A nanobody against a Streptomyces anti-sigma factor antagonist

A proline, its ring rigid and nonpolar, marked a short loop between a helix and a strand in the target, an anti-sigma factor antagonist from an unclassified Streptomyces. The sequence used may represent one domain of the protein.

Target: MSSNVAQENVTDGPDGLVAVTTVTGDLDAGTAPAVYRRALQAISRSPLLVLDLAGTTFCDSSGFNALLRLRRRAEESGGHVALAGPPAQVTRLLTLTGGNVIFPVYSDVAEARAGLLSRAGT

Starting nanobody: QVQLVESGGGLVQAGGSLRLSCAASGSISNIIAMGWYRQAPGKQRELVATILRNGKPFYADSVKGRFTISRDNAKNTVYLQMNSLKPEDTAVYYCRHSRLRGSGSVSYWGQGTQVTVSS

Here is the predicted structure of the unmutated complex.
Amino acid sequence: MSSNVAQENVTDGPDGLVAVTTVTGDLDAGTAPAVYRRALQAISRSPLLVLDLAGTTFCDSSGFNALLRLRRRAEESGGHVALAGPPAQVTRLLTLTGGNVIFPVYSDVAEARAGLLSRAGT
Amino acid sequence: QVQLVESGGGLVQAGGSLRLSCAASGSISNIIAMGWYRQAPGKQRELVATILRNGKPFYADSVKGRFTISRDNAKNTVYLQMNSLKPEDTAVYYCRHSRLRGSGSVSYWGQGTQVTVSS
């Protein structure tokens, strides 16, 4: 006879309510397509996405446009995107472009996860 | 302790419909998501649909437009209306409720209900 007790799970993996996609290196015209595709795959499996930017070395306007497309695509499916740990250059770009108003931005992945989950709870 | 009880699965012809229900027994504080996952033989479990506490639904691309998730908060119950079913929808469907814990979430899973779509 099967157990009726639901199994408690901490969800950091593919079954997670919050998926994490990591960016390393430059986020520009040459790299943005691959980052975008990986993030879309994550959104297909999770309603909430953290884009971890801590390893990003540089982001230009092409990179930022890819983030905007990702946000739009996620919202079309009912999902949400947050940014975690942007380094100084990326933070300046977000401020200059208004991206810091468009995206929820957090200091690290743990805070971004908590922030997205809090938004889902309100 | 919390139990999730699924119902509504079964055998149906392609093009048909089924409605799954999942009720939680007991108290779960800080629920932020209720939803459905499925696992076909030889495949990994995949998200089908989730409804967030704020009422916003999320659907996998493969079911969007055919499936509708809804909930009854008074009964702590989540529903999945599955229309225009295809043989590819054949799987064990699992109910999931998620709640906040620290900086993340924890989930409760049902035992699963079989959905079989014949051609």

All structures were modelled, so every effect on binding should be read as a prediction. Residues were numbered sequentially along each chain, without an antibody numbering scheme. Each mutant was made from, and compared with, the best design so far, called the template. The first template had no reliable placement on the target.

1. Ser107→Leu in the binder's CDR3, when compared with the template, produced looser predicted binding. A small hydroxyl side chain gave way to a larger hydrocarbon, but neither design could be placed with confidence, so no contact explained the loss. The edit was discarded.

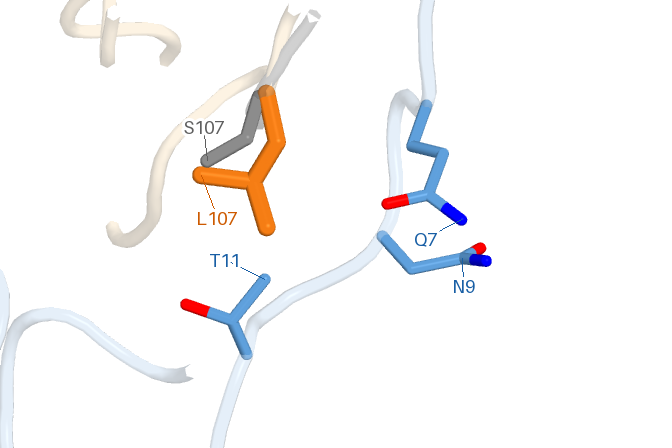
Binder Ser107→Leu with target Gln7, Asn9 and Thr11, showing the old side chain in gray, the new one in orange and target residues in blue. These views use one predicted model apiece and draw its polar contacts as dashes; a bond that most other predictions lack is treated as absent in the text.

2. Basically, Arg101→His in CDR3 left predicted binding where it was. Histidine is shorter than arginine and mostly uncharged, but the complex remained too uncertain to show what either touched. The template was retained.

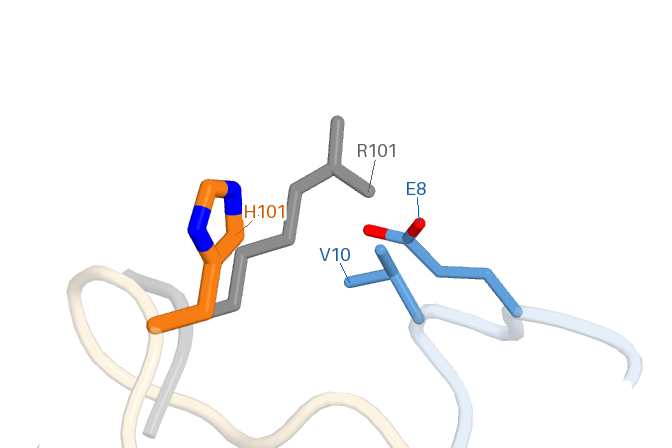
Binder Arg101→His with target Glu8 and Val10.

3. The computed effect of Ser107→Thr on binding was neutral. The pose was still unresolved, although the contrast with leucine hinted that this position preferred a small polar side chain. Serine stayed.

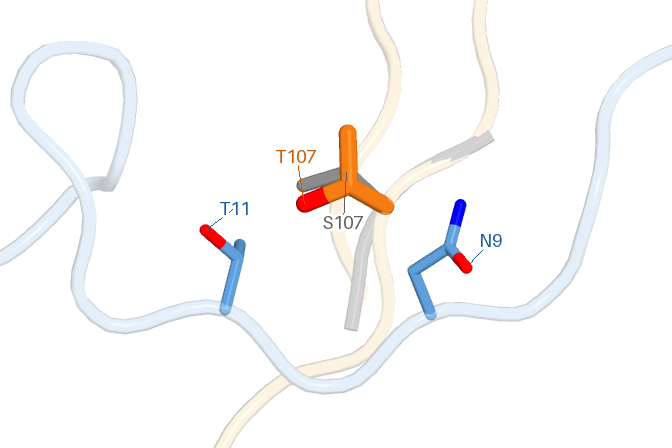
Binder Ser107→Thr with target Asn9 and Thr11.

4. With Arg53→Lys in CDR2 and Ser103→Arg in CDR3, predicted target engagement improved, and a credible pose emerged. Binder Lys53 lay against target Gly121, near the C terminus, and hydrogen-bonded to its backbone. Binder Arg103 formed a salt bridge with Glu111 on a target helix, supplying a charge and reach that serine lacked. Either edit might have driven the gain, and both entered the template.

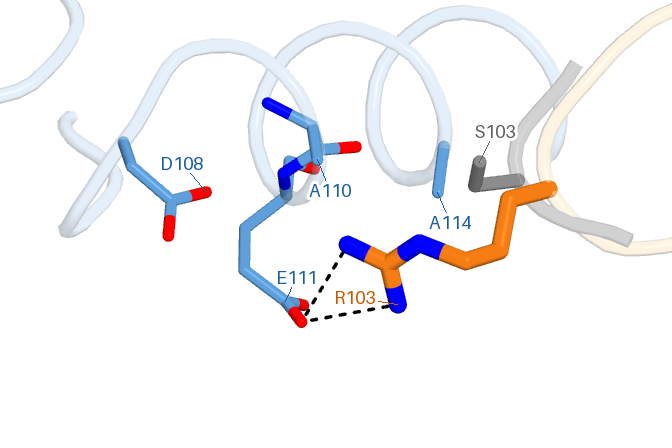
Binder Ser103→Arg with target Asp108, Ala110, Glu111 and Ala114.

5. Ile32→Val in CDR1 and Ser98→Arg in CDR3 together produced far looser predicted binding, with no dependable pose. Binder Ile32 had rested on target Leu17, Leu117 and Gly121, while Ser98 had grazed Leu17. Valine may have underfilled this nonpolar patch, or arginine may have crowded it with a bulky charge. Neither was kept.

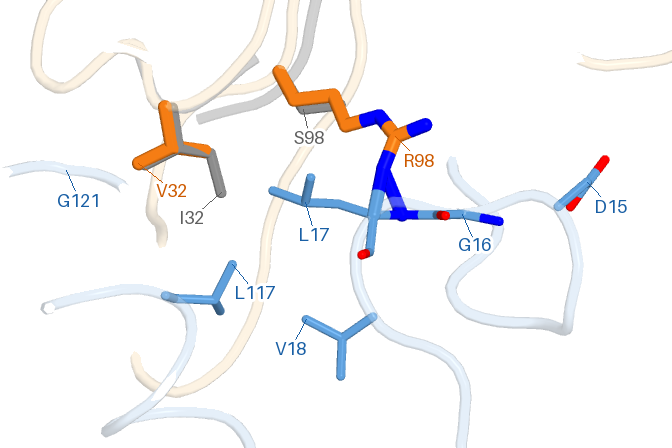
Binder Ile32→Val and Ser98→Arg with target residues including Leu17, Leu117 and Gly121.

6. The CDR3 edits Arg99→Tyr and Arg101→Lys moved predicted binding essentially nowhere. Binder position 99 had no lasting target contact before or after. Lys101 failed to keep arginine's salt bridge with target Glu8, and binder Ile32 left target Gly121, which suggested that these contacts mattered little at this stage. The template was unchanged.

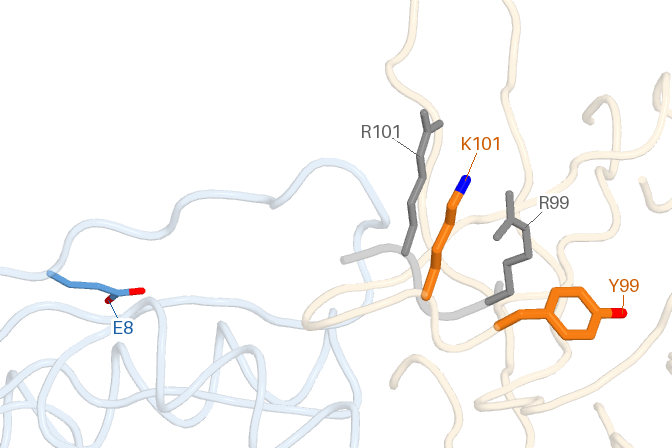
Binder Arg99→Tyr and Arg101→Lys with target Glu8.

7. The modelled effect of Lys53→His in CDR2 with Arg96→Gly in CDR3 was strongly negative, and the pose became uncertain. Binder Lys53 had held target Gly121, while Arg96 had hydrogen-bonded to the backbone of target Asp15 and leaned on Gly16. Histidine has less reach than lysine, and glycine removes the side chain and loosens the backbone, so either could have been responsible. Both were dropped.

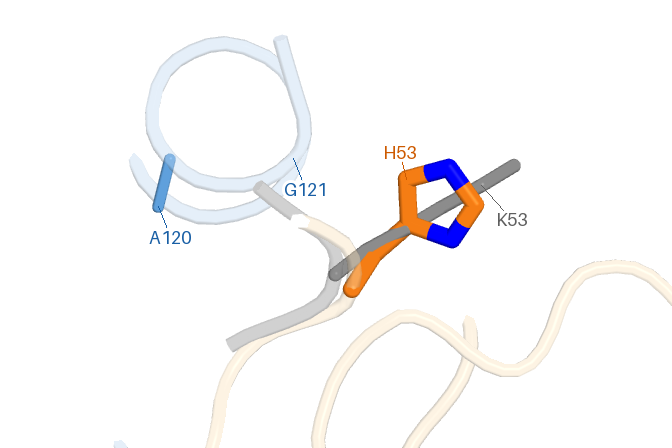
Binder Lys53→His with target Ala120 and Gly121.

8. After Leu52→Phe in CDR2 and Ser107→Asn in CDR3, predicted engagement rose sharply. Binder Leu52 had contacted target Ala120, whereas Phe52 also covered Pro47, the loop proline, and Leu48. Binder position 107 merely exchanged a glancing contact with target Gln7 for others with Asp15 and Gly16.

The binder's framework also closed in, with Tyr37 hydrogen-bonding to the backbone of target Arg45 and Leu47 settling on target Ser46 and Pro47. Binder Lys53 lost its hydrogen bond, and Tyr108 left target Ala6. A broad ring on a nonpolar surface was the likelier source of the gain, although the edits were not tested apart. Both were carried forward.

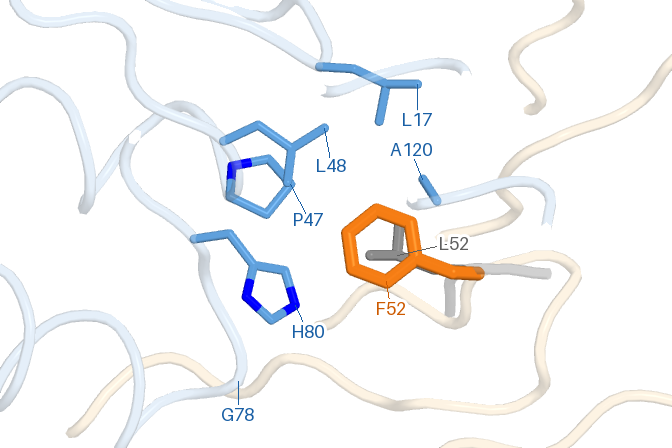
Binder Leu52→Phe with target residues including Pro47, Leu48 and Ala120.

9. Phe58→Asn in CDR2 with Gly104→Tyr in CDR3 produced much looser predicted binding than the template. Binder Phe58 had spanned target Ile43, Pro47, Ser77, Gly78 and Gly79, of which asparagine kept only Pro47 and Ser77. Tyr104 met target Val10, whereas glycine had skimmed Arg113 and Leu117.

The framework contacts gained in mutant 8 disappeared. Binder Arg45 paired with target Asp15, Lys53 regained its hydrogen bond and Lys56 reached target Gly78, evidently without compensating. Loss of the ring at 58 was a plausible cause, though Tyr104 may have contributed. The mutant was set aside.

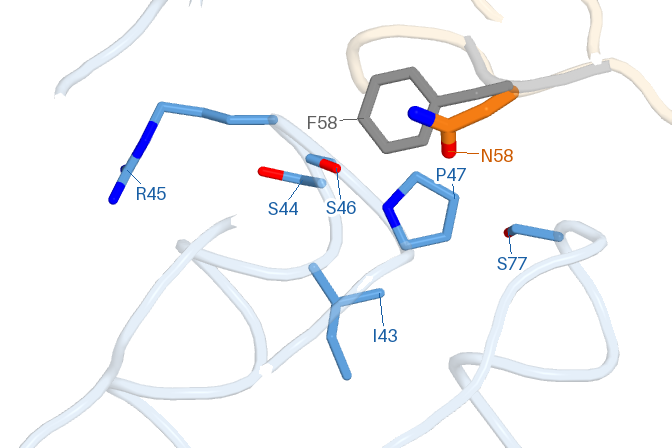
Binder Phe58→Asn with target residues including Ile43, Pro47 and Ser77, the old binder laid onto the new pose.

10. Phe52→Tyr pushed predicted binding steeply downward. The ring still covered target Pro47, Leu48 and Ala120, a hydrogen bond formed to the backbone of target Gly78, and binder Arg45 gained a salt bridge with target Asp15. These contacts did not explain the decline. The added hydroxyl may have been costly to strip of water or to fit in a snug site. Phenylalanine stayed.

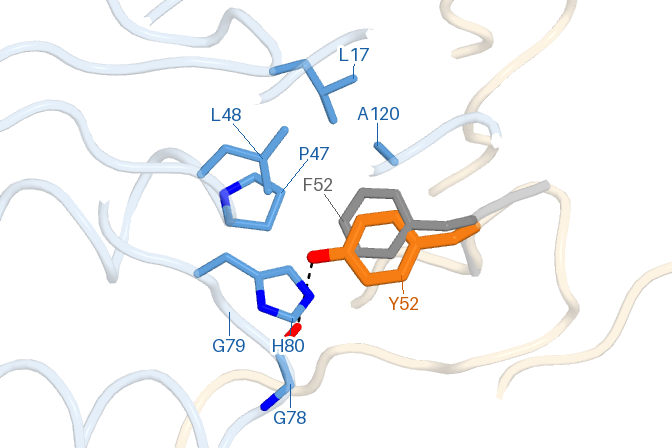
Binder Phe52→Tyr with target residues including Pro47, Leu48, Gly78 and Ala120.

11. The expected effect of Ile32→Leu and Phe58→Leu on binding was severely negative, and no trustworthy pose remained. Binder Ile32 had lain on target Leu17 and Leu117, and Phe58 across the surface between target Pro47 and Gly78. Both replacements were hydrophobic, which suggested that shape mattered at one or both positions. Neither was adopted.

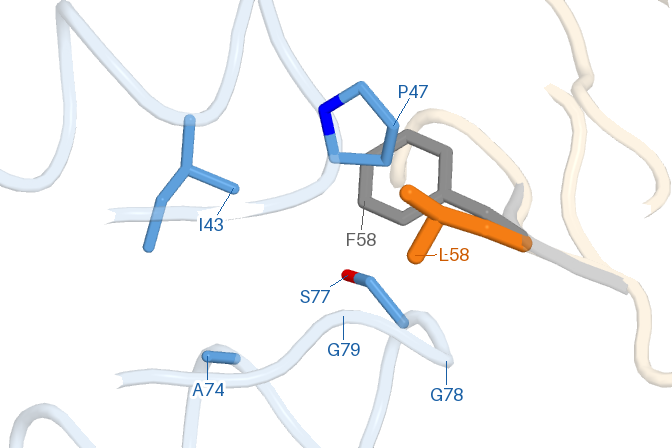
Binder Phe58→Leu with target residues including Ile43, Pro47 and Gly78, the variant laid onto the earlier design's pose.

12. With Asn107→Tyr and Tyr108→Asn in CDR3, predicted engagement was reduced. Binder Tyr107 pressed on target Asp15, which asparagine had only brushed, and made a backbone-to-backbone hydrogen bond with target Asn9. Position 108, previously without a steady partner, met target Ala6 and bonded to the Gln7 backbone.

However, binder Ala33 lost target Leu17, and Tyr37 lost both target Asp15 and its bond to target Arg45. The local gains apparently came at the expense of the wider fit, and the template stood.

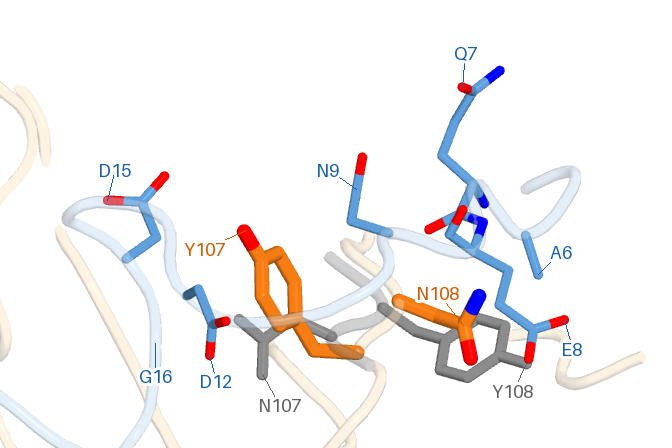
Binder Asn107→Tyr and Tyr108→Asn with target residues including Ala6, Gln7, Asn9 and Asp15.

13. Asn107→Ile, compared with the template, produced far looser predicted binding and an unresolved pose. Asparagine had made only faint contact with target Asp15 and Gly16, so lost packing was an unlikely explanation. As with leucine in mutant 1, a bulky hydrocarbon probably suited these polar surroundings poorly. Asparagine was retained.

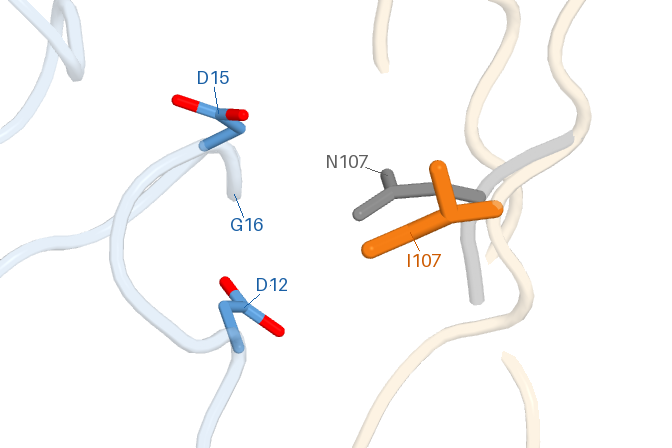
Binder Asn107→Ile with target Asp12, Asp15 and Gly16, the variant laid onto the earlier design's pose.

14. Pro57→Arg in CDR2 pushed predicted binding upward. Both residues only skirted target Ser77 and Gly78, so direct contact did not account for it. Binder Arg45 gained a salt bridge with target Asp15, but that had also appeared in mutants 9 and 10. Removing proline's constraint may have let the backbone beside binder Phe58 settle better. This mutant became the template.

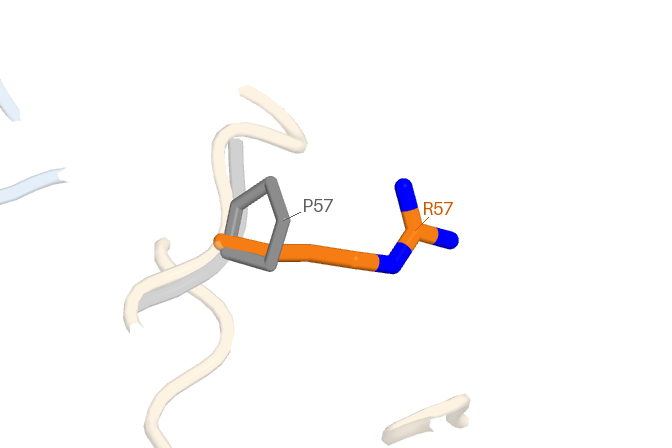
Binder Pro57→Arg, with no target residue close enough to be drawn.

15. The computed effect of Phe58→Leu with the CDR3 edit Arg99→Leu was strongly negative, leaving the binder without a secure placement. The edits removed the ring that lay over target Pro47 and the charge by which binder Arg99 now paired with target Glu8. The result echoed mutant 11, although Leu58 was again not isolated. Both edits were discarded.

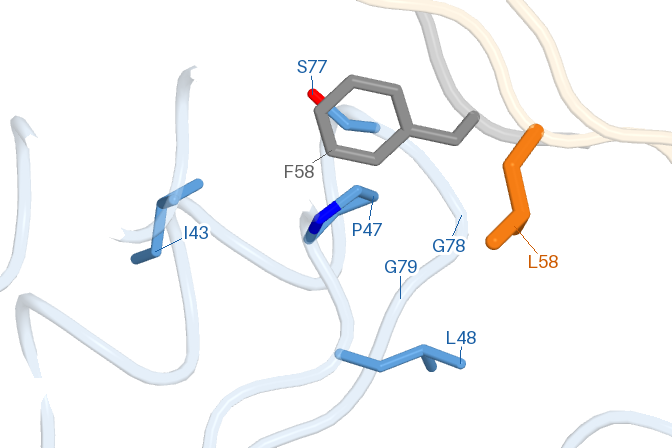
Binder Phe58→Leu with target residues including Ile43, Pro47, Ser77 and Gly78.

16. With Phe58→Tyr, predicted engagement was comparable to the template's. Tyrosine stayed on target Pro47, Ser77 and Gly78, lost Gly79, and traded packing against Ile43 for a hydrogen bond to its backbone. Unlike position 52, this site seemed to accommodate a hydroxyl on the ring. The template kept phenylalanine.

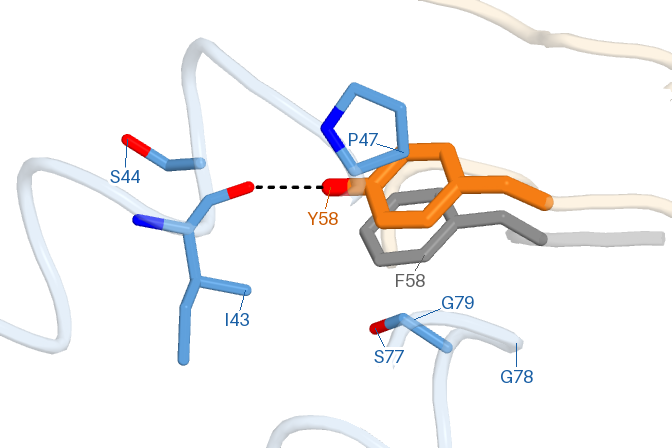
Binder Phe58→Tyr with target residues including Ile43, Pro47, Ser77 and Gly78.

The best design was mutant 14, carrying Leu52→Phe, Arg53→Lys, Pro57→Arg, Ser103→Arg and Ser107→Asn. It had a confidently modelled interface and was predicted to bind far better than the starting nanobody.

Final nanobody: QVQLVESGGGLVQAGGSLRLSCAASGSISNIIAMGWYRQAPGKQRELVATIFKNGKRFYADSVKGRFTISRDNAKNTVYLQMNSLKPEDTAVYYCRHSRLRGRGSVNYWGQGTQVTVSS

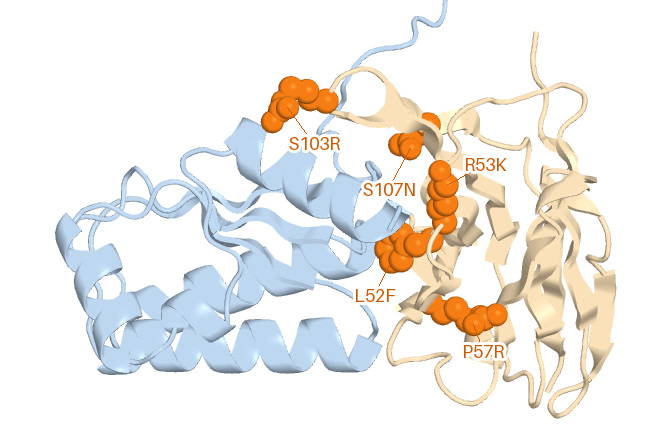
The whole final complex, with the target in pale blue, the binder in pale orange and side chains that differ from the start as orange spheres.

The predictions favored aromatic rings around target Pro47: phenylalanine at binder position 52, extending to target Leu48 and Ala120, and phenylalanine or tyrosine at 58. Binder Tyr37 and Leu47 supported them from the framework. Isoleucine was favored at binder position 32, although its replacements were only tested alongside other edits.

Around this core, the models favored polar partners. In the final complex, binder Arg103 paired with target Glu111, Arg99 and Arg101 with Glu8, Arg45 with Asp15, and Asp61 with Arg73, though none of these bridges was individually shown to be essential. Binder Arg96 and Asn107 bonded to the target Asp15 backbone, and Lys53 rested on target Gly121. Position 107 appeared to suit a small polar residue, and 57 did better with arginine than with proline.

The predictions argued against tyrosine at binder position 52, bulky hydrocarbons at 107 and, from paired edits, nonaromatic residues at 58. Extra hydrogen bonds did not make up for changes that appeared to disturb the fit around target Pro47.